Side-chain requirements of a minibinder against a pentapeptide repeat protein

A surface that mixes carboxylates with exposed hydrophobic side chains poses two problems for a binder, which must compensate charged groups for the water they lose and fit closely over their nonpolar neighbours. The site considered here, on a pentapeptide repeat-containing protein from the Bacteroidota/Chlorobiota group, is such a surface. All structures and effects on binding described here are computed, not measured.

The target sequence is: MSQEFQQDQVFEKIDYTQQTFPKGEYDNCTFVDCKFEGVYMDAISFLECTFDTCDMTNAKVKNASFNEVDFLNCKLLGVDFSKCTDFLFSVTFQDCRLELASFAELKIKQTTFRTSNLREADFTGTNLENSVFDDCDLTAAIFENTNLGKADFSSAYNYNIDPTVNQIKKAKFSRSEIHGLLYKYDIKITS

The starting design, a helical minibinder of 87 residues, is: NKIQRQIENKLTRFQDRFDRIYARYLGYVAAGGNDEEVRQELMDMLQFLIMLLNKMYARPRHSMTDAQKRELFSILNKAIAVLRKLQ

The two are predicted to dock like this:
């Protein structure tokens, strides 16, 4: 099994759909404008890396490790992060497309999603305590048995969160979107 | 040179990582030192940092200066000391 160790490198405009993405460890590496559509990243370790303007649609991340990894302006459609190594999994997302991504059963306390599309994302069983959804589209995102304690939804929109099956103690919700906690009751809310 | 810059950068990143963990440790102590979930999270972070430091020292390249080795062991000893207080 070949293993690669890369440190302090910047990889720009590489199409990894047309060449092998080396297995191993990436330490403080930045990937800019790289293509990873459907690429197998299984068991690769990312420590303090940045993915900037990368297309990672449906990338396979089984047993991959993401420790202090930032995603900026990335397409992450359908990525199943629930298959990642859970130990110290730590990520941030800004300006990302995360439609249909899964974070099921992950422990991702104090995680920030900024200006990101989370439509149909799966947060079943996820620990999101103290997390922030800043200006995020949560249309049809799944929250079931999710720990949202102290989570900040103040600028999030279109969420549907059933308070009877999720922990929402001290979570923040805007007045304009508070109806997102009441969809199960099929009520009308008037001005 | 390039190898020396990589070593210095990595030591700086390890120091920064320890400093963030230590700040959270001080918060844990200030809050009463009885939050079991925070205690376990701190232990996990310290054990991971200690593993990373040991891995750096064990690499077959022998390019670390004596000053860099002292810095590495300073971070390592501090991390171990905090871990012991949490155990």
């Amino acid at each position: 099994m070949s293993q690669e160790f890369q440190q302090d490198q910047v990889f720009e405009k590489i199409d990894y759909t047309q060449q092998t993405f080396p297995k191993g460890e990436y330490d403080n590496c930045t990937f800019v404008d790289c293509k990873f559509e459907g690429v197998y990243m299984d068991a690769i370790s990312f420590l303090e890396c940045t993915f900037d303007t990368c297309d990672m649609t449906n990338a396979k991340v089984k047993n991959a490790s993401f420790n202090e990894v930032d995603f900026l302006n990335c397409k992450l459609l359908g990525v199943d992060f629930s298959k990642c190594t859970d130990f110290l999994f730590s990520v941030t997302f800004q300006d990302c497309r995360l439609e249909l991504a899964s974070f099921a059963e992950l422990k991702i306390k104090q995680t920030t999603f900024r200006t990101s599309n989370l439509r149909e994302a799966d947060f079943t069983g996820t620990n999101l305590e103290n997390s922030v959804f800043d200006d995020c589209d949560l249309t049809a995102a799944i929250f079931e048995n999710t720990n949202l304690g102290k989570a900040d939804f103040s600028s999030a929109y279109n969420y549907n969160i059933d308070p009877t099956v999720n922990q929402i103690k001290k979570a923040k919700f805007s007045r304009s979107e508070i109806h997102g906690l009441l969809y199960k009751y099929d009520i009308k809310i008037t001005s | 040179n390039k190898i020396q810059r990589q070593i210095e950068n990595k030591l700086t990143r390890f120091q920064d990582r320890f400093d963030r963990i230590y700040a959270r440790y001080l918060g844990y102590v200030a809050a009463g030192g009885n939050d079991e979930e925070v205690r376990q999270e701190l232990m996990d972070m310290l054990q991971f940092l200690i593993m990373l430091l040991n891995k750096m020292y064990a690499r077959p390249r022998h390019s670390m200066t004596d000053a860099q080795k002292r810095e590495l062991f300073s971070i390592l000893n501090k991390a171990i000391a905090v871990l012991r207080k949490l155990q």

The binder faces the target with its first two helices. Each round mutates the current lead, initially the starting design, and is compared with it. Mutations are carried forward only when the variant becomes the lead.

Round 1 combines R to L at position 13 with R to M at position 24, both in helix 1, and is predicted to impair binding severely. Binder R13 forms salt bridges with target D27 and E48 and rests against N28, while binder R24 lies near the like-charged target K109. The variant cannot be placed reliably. The lost bridges are a likely cause, although neither mutation is isolated.

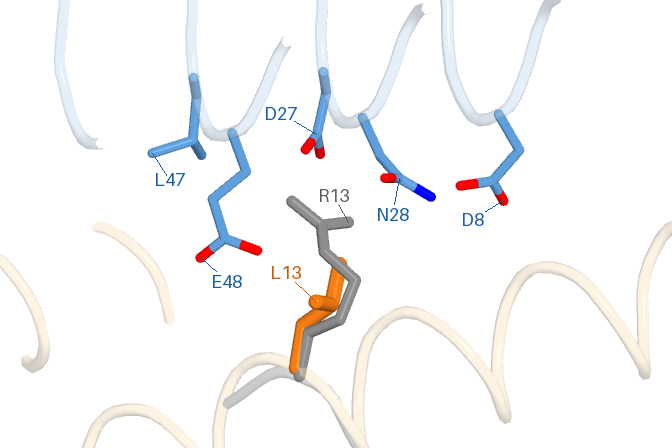
R to L at position 13, overlaid on the earlier pose, with the old side chain gray, the new one orange and target residues, including D27, N28 and E48, blue. Only one of the repeated predictions is pictured each time, with dashes for its possible hydrogen bonds; the description keeps to bonds found in a majority of the models.

In round 2, R to M at position 17 is predicted to destabilize the complex greatly. This helix 1 arginine bridges target E48 and E68 and hydrogen-bonds to N67. Methionine offers length without charge or hydrogen-bond donors, which may be why no dependable binding mode emerges.

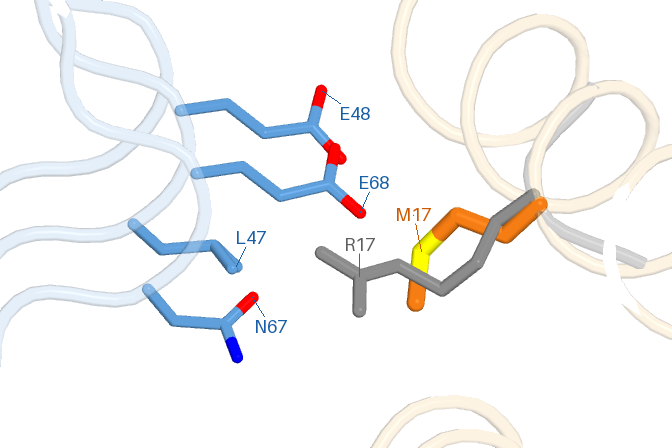
R to M at position 17, overlaid on the earlier pose near target E48, N67 and E68.

Round 3 tries R to H at position 17, which is predicted to be very harmful. The binder's placement is again uncertain. Histidine is shorter and mostly neutral, so it probably cannot engage both target glutamates.

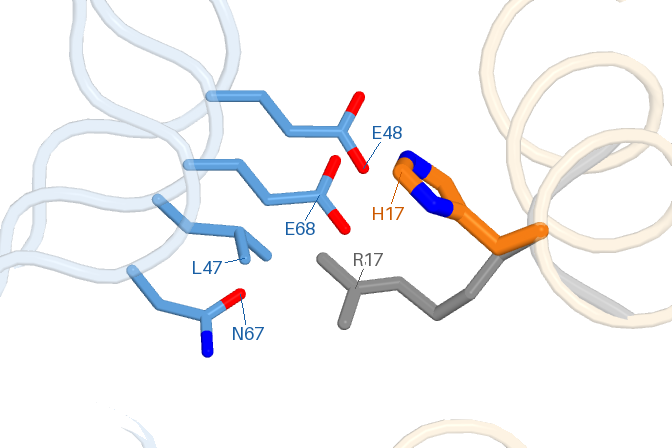
R to H at position 17, overlaid on the earlier pose near target E48, N67 and E68.

The mutation in round 4, N to S at position 9, is predicted to be harmless but brings no gain, and is not kept. On helix 1, asparagine grazes target D8, and serine makes similarly marginal contact with D8 and N28.

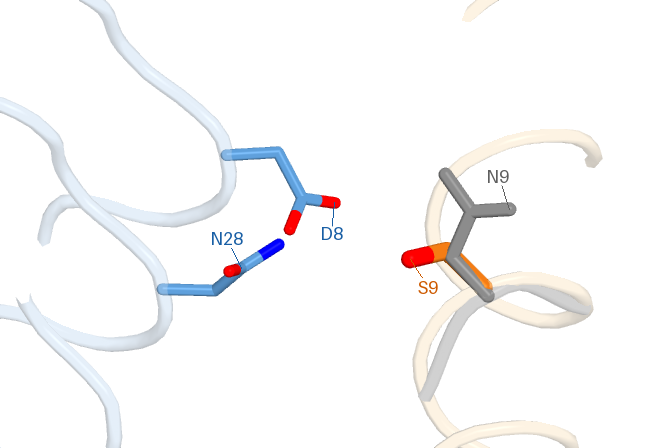
N to S at position 9, beside target D8 and N28.

Round 5 pairs R to K at position 17 with M to V at position 45 and is predicted to impair binding sharply. Binder M45, in helix 2, only brushes target L88 in the lead, and the variant has no trustworthy pose. Lysine retains the charge at position 17 but may lack the geometry to serve several partners, though the valine could also contribute.

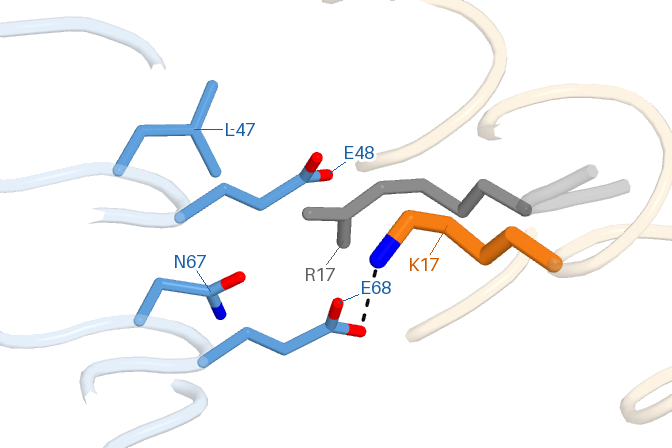
R to K at position 17, near target E48, N67 and E68.

In round 6, K to R at position 10 together with R to Y at position 17 is predicted to be highly harmful. Binder K10, in helix 1, pairs with target D27, and arginine could in principle do likewise, but the new contacts cannot be assigned. Losing binder R17 is the likelier cause, given the single mutations there.

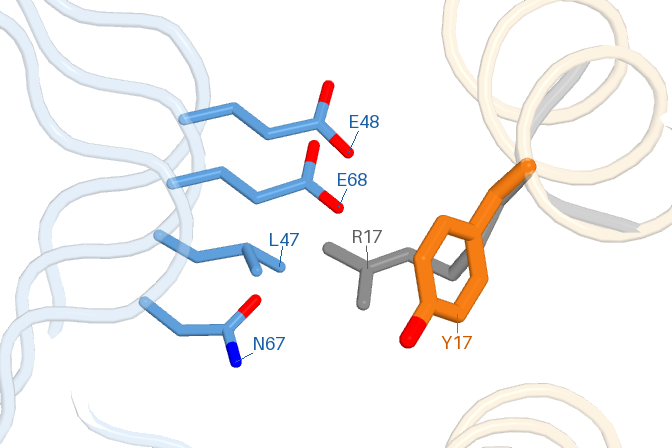
R to Y at position 17, overlaid on the earlier pose near target E48, N67 and E68.

Round 7, E to V at position 37, is predicted to destabilize the complex markedly. This helix 2 glutamate bridges target K109 while lying near the like-charged E129. Valine removes both attraction and repulsion, and leaves the pose uncertain, suggesting that an acidic or polar residue suits the position better.

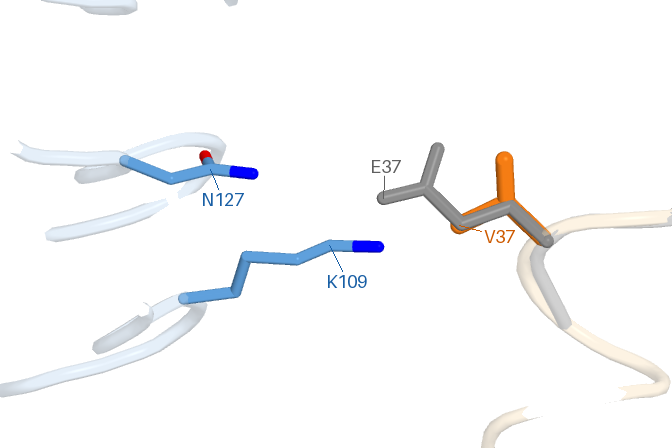
E to V at position 37, overlaid on the earlier pose near target K109 and N127.

With R to Q at position 20, round 8 is predicted to impair binding greatly. Binder R20 sits one turn from R17 and shares its partner, target E68. Neutral glutamine cannot form that salt bridge, which plausibly explains the lack of a well-defined complex.

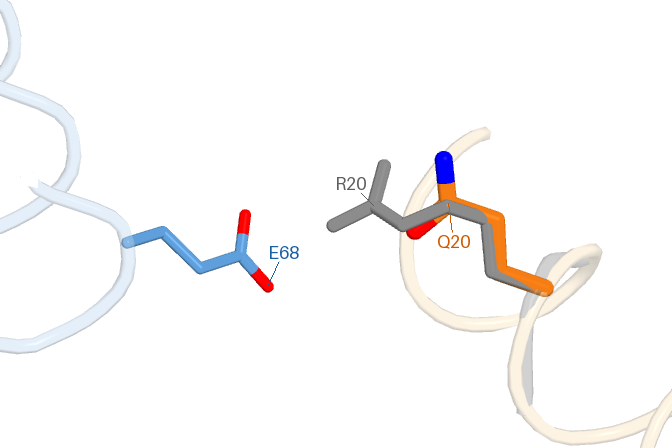
R to Q at position 20, overlaid on the earlier pose near target E68.

Round 9 introduces K to Q at position 55 and is predicted to leave binding about the same, so the lead stands. The helix 2 lysine bridges target E25, whereas glutamine finds no lasting partner. This bridge appears dispensable, perhaps because its attraction scarcely repays the cost of shedding water.

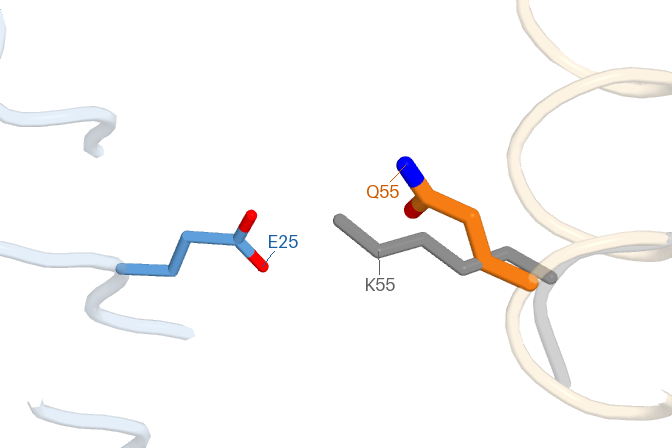
K to Q at position 55, beside target E25.

In round 10, K to S at position 10 with E to D at position 37 is predicted to improve binding, and the variant becomes the current lead. Position 10 trades its salt bridge with target D27 for a hydrogen bond to Q7. Binder D37 stays acidic but only just reaches target K109. Two salt bridges thus disappear in a favorable step, and neither mutation can be credited alone.

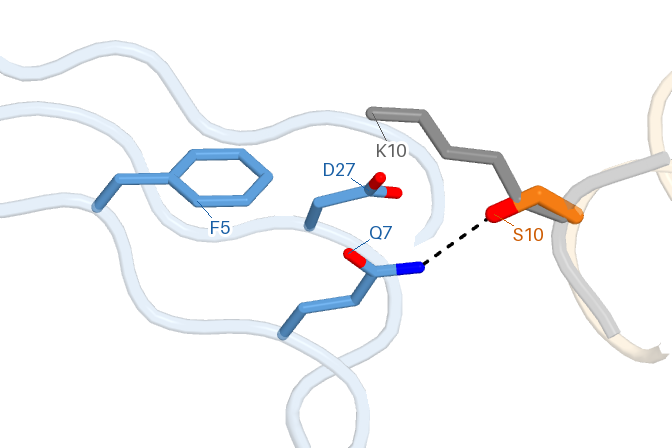
K to S at position 10, among target F5, Q7 and D27.

Round 11, R to K at position 13, is predicted to be very harmful. Arginine bridges target D27 and E48 and lies against N28 and E48, whereas the lysine variant cannot be positioned with confidence. Since charge is conserved, the broad, flat guanidinium group probably matters.

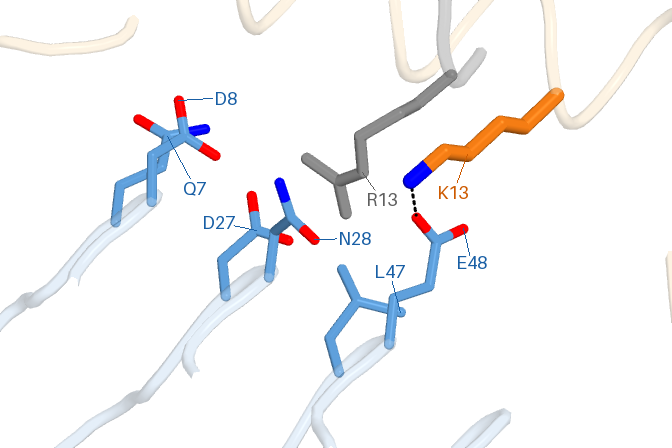
R to K at position 13, near target D27, N28 and E48.

Round 12 joins D to E at position 44 with R to F at position 59, both in helix 2, and is predicted to impair binding. Binder D44 sits against target F87, while the longer glutamate only skims F87 and L88. Binder R59 lies on target F5, but phenylalanine holds no steady contact. Either loss of packing could be responsible.

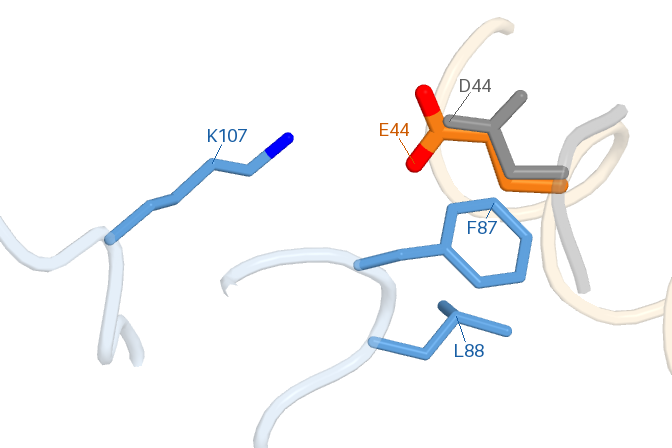
D to E at position 44, near target F87, L88 and K107.

In round 13, Q to Y at position 6 plus R to L at position 13 is predicted to destabilize the complex severely. Binder Q6, in helix 1, lightly contacts target Q7 and D8, and the variant's contacts are unresolved. Removing the salt bridges of binder R13 may suffice as an explanation, leaving the tyrosine's effect unknown.

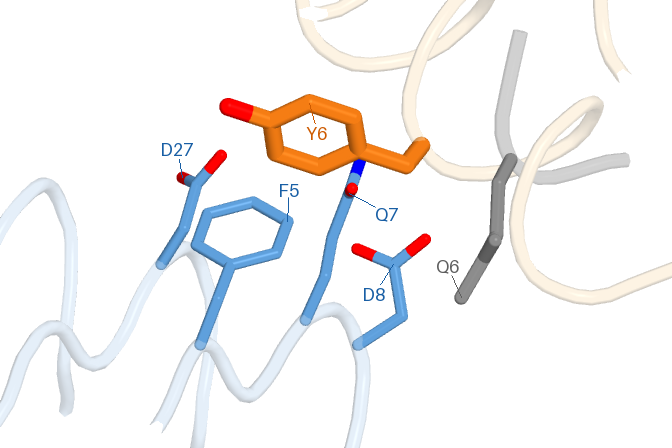
Q to Y at position 6, overlaid on the earlier pose near target Q7 and D8.

Round 14 makes R to K at position 59, which is predicted to impair binding strongly. Lysine preserves the packing against target F5 and adds a hydrogen bond to Q7, so these contacts do not explain the result.

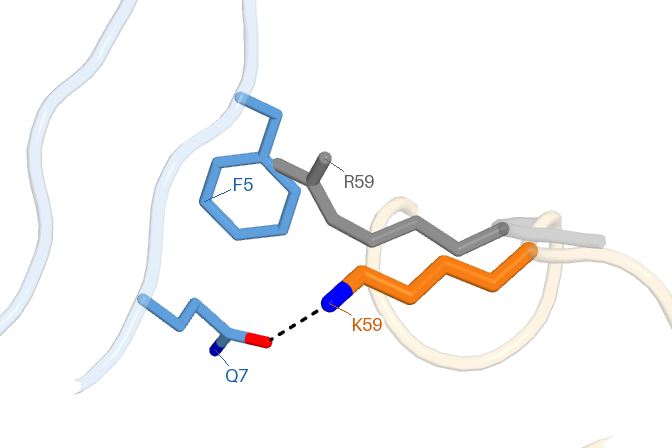
R to K at position 59, with the old binder overlaid on the new pose near target F5 and Q7.

For round 15, S to H at position 10 with R to T at position 24 is predicted to be highly harmful. In the lead, binder S10 hydrogen-bonds to target Q7 and binder R24 grazes target Q110. The variant has no reliable placement. A bulky ring might disrupt the bond to Q7, but the two effects cannot be separated.

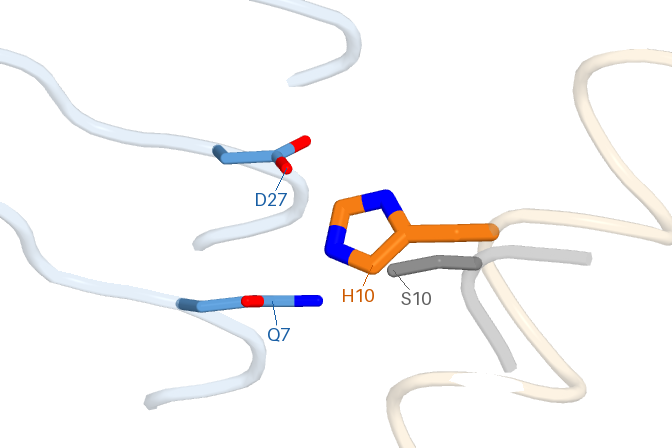
S to H at position 10, overlaid on the earlier pose near target Q7 and D27.

Round 16 applies N to S at position 9, which is predicted to stabilize the complex and is carried forward. Serine now hydrogen-bonds to target D8, which asparagine hardly reaches. The same mutation is neutral in round 4, so its value seems to depend on the background, possibly on the neighbouring binder S10.

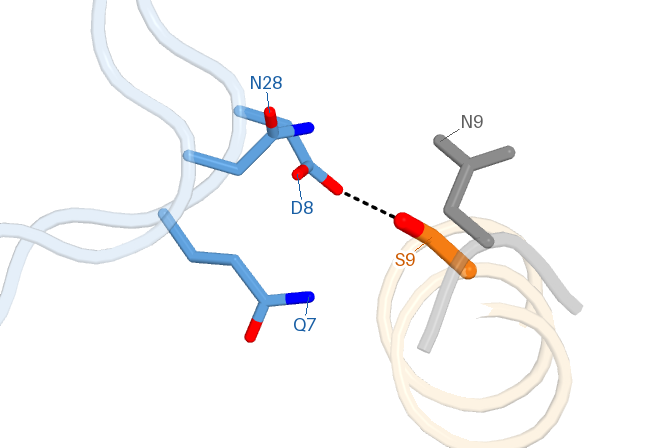
N to S at position 9, beside target Q7, D8 and N28.

In round 17, M to R at position 56 is predicted to be harmful. The helix 2 methionine has no regular target partner, whereas arginine meets target F5 and bridges E25 and D27. Elsewhere, binder R20 gains a bridge to target E48, but binder Q6 loses its packing on target Q7 and its hydrogen bond to that residue's backbone, and binder E41 loses its bridge to target K109. These losses may outweigh the gains.

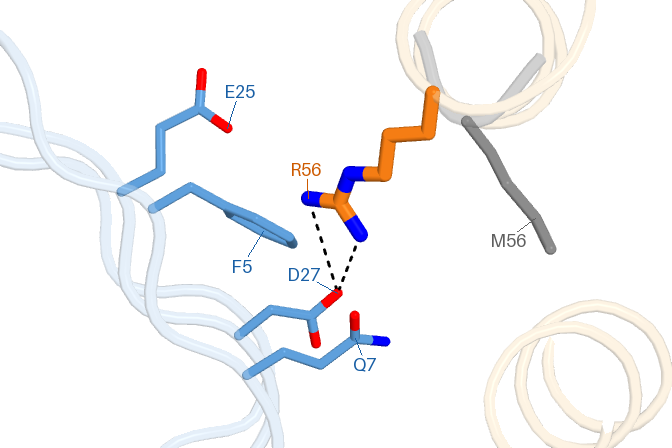
M to R at position 56, near target F5, E25 and D27.

Round 18, P to M at position 60, is predicted to be helpful and gives a new lead. Proline makes no steady target contact, and methionine only brushes target Q7. So faint a contact explains little, but replacing proline, which lacks a backbone amide hydrogen, may benefit helix 2.

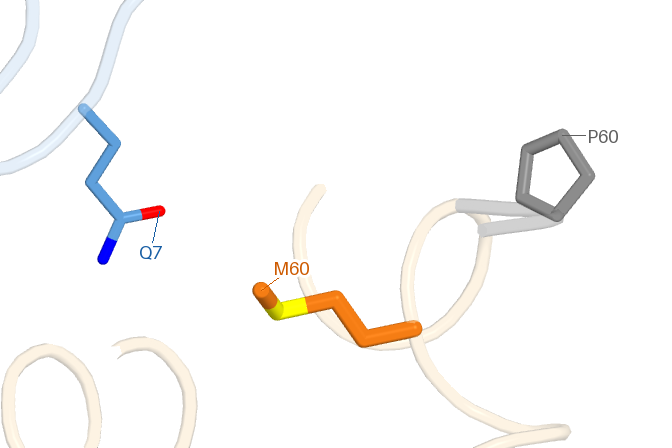
P to M at position 60, with the old binder overlaid on the new pose near target Q7.

This variant, carrying S9, S10, D37 and M60, ranks highest in the series and is predicted to bind far better than the starting design.

Its sequence is: NKIQRQIESSLTRFQDRFDRIYARYLGYVAAGGNDEDVRQELMDMLQFLIMLLNKMYARMRHSMTDAQKRELFSILNKAIAVLRKLQ

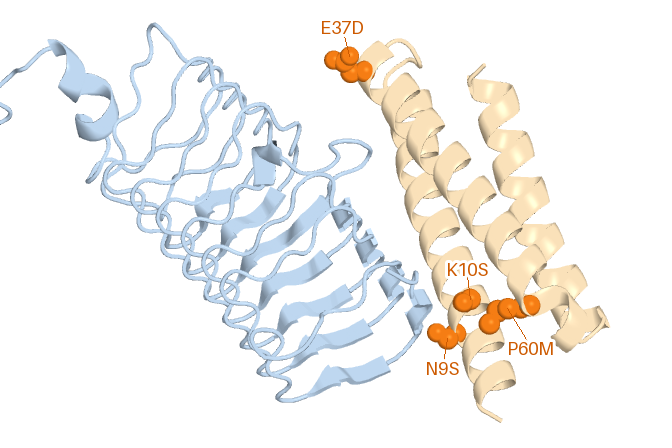
The final complex, with the target pale blue, the binder pale orange and side chains that differ from the start as orange spheres.

The predictions favor a row of binder arginines at positions 13, 17 and 20, facing target D27, E48 and E68. Beside them, neutral polar residues supply hydrogen bonds, from binder Q6 and S10 to target Q7 and from binder S9 to target D8. On helix 2, the favored design keeps D44 against target F87 and R59 against target F5, with an acidic residue at position 37 and methionine in place of proline at 60. Binder F48 covers target L47, N67, F87 and L88, binder L52 meets target L47, and binder E41 pairs with target K109, although no round tests these three.

The predictions argue against replacing the arginines at 13, 17, 20 or 59, with even lysine faring badly at 13 and 59, and against valine at 37. They also discourage adding salt bridges for their own sake, since the one at binder position 55 appears dispensable and those gained at 56 accompany weaker predicted binding.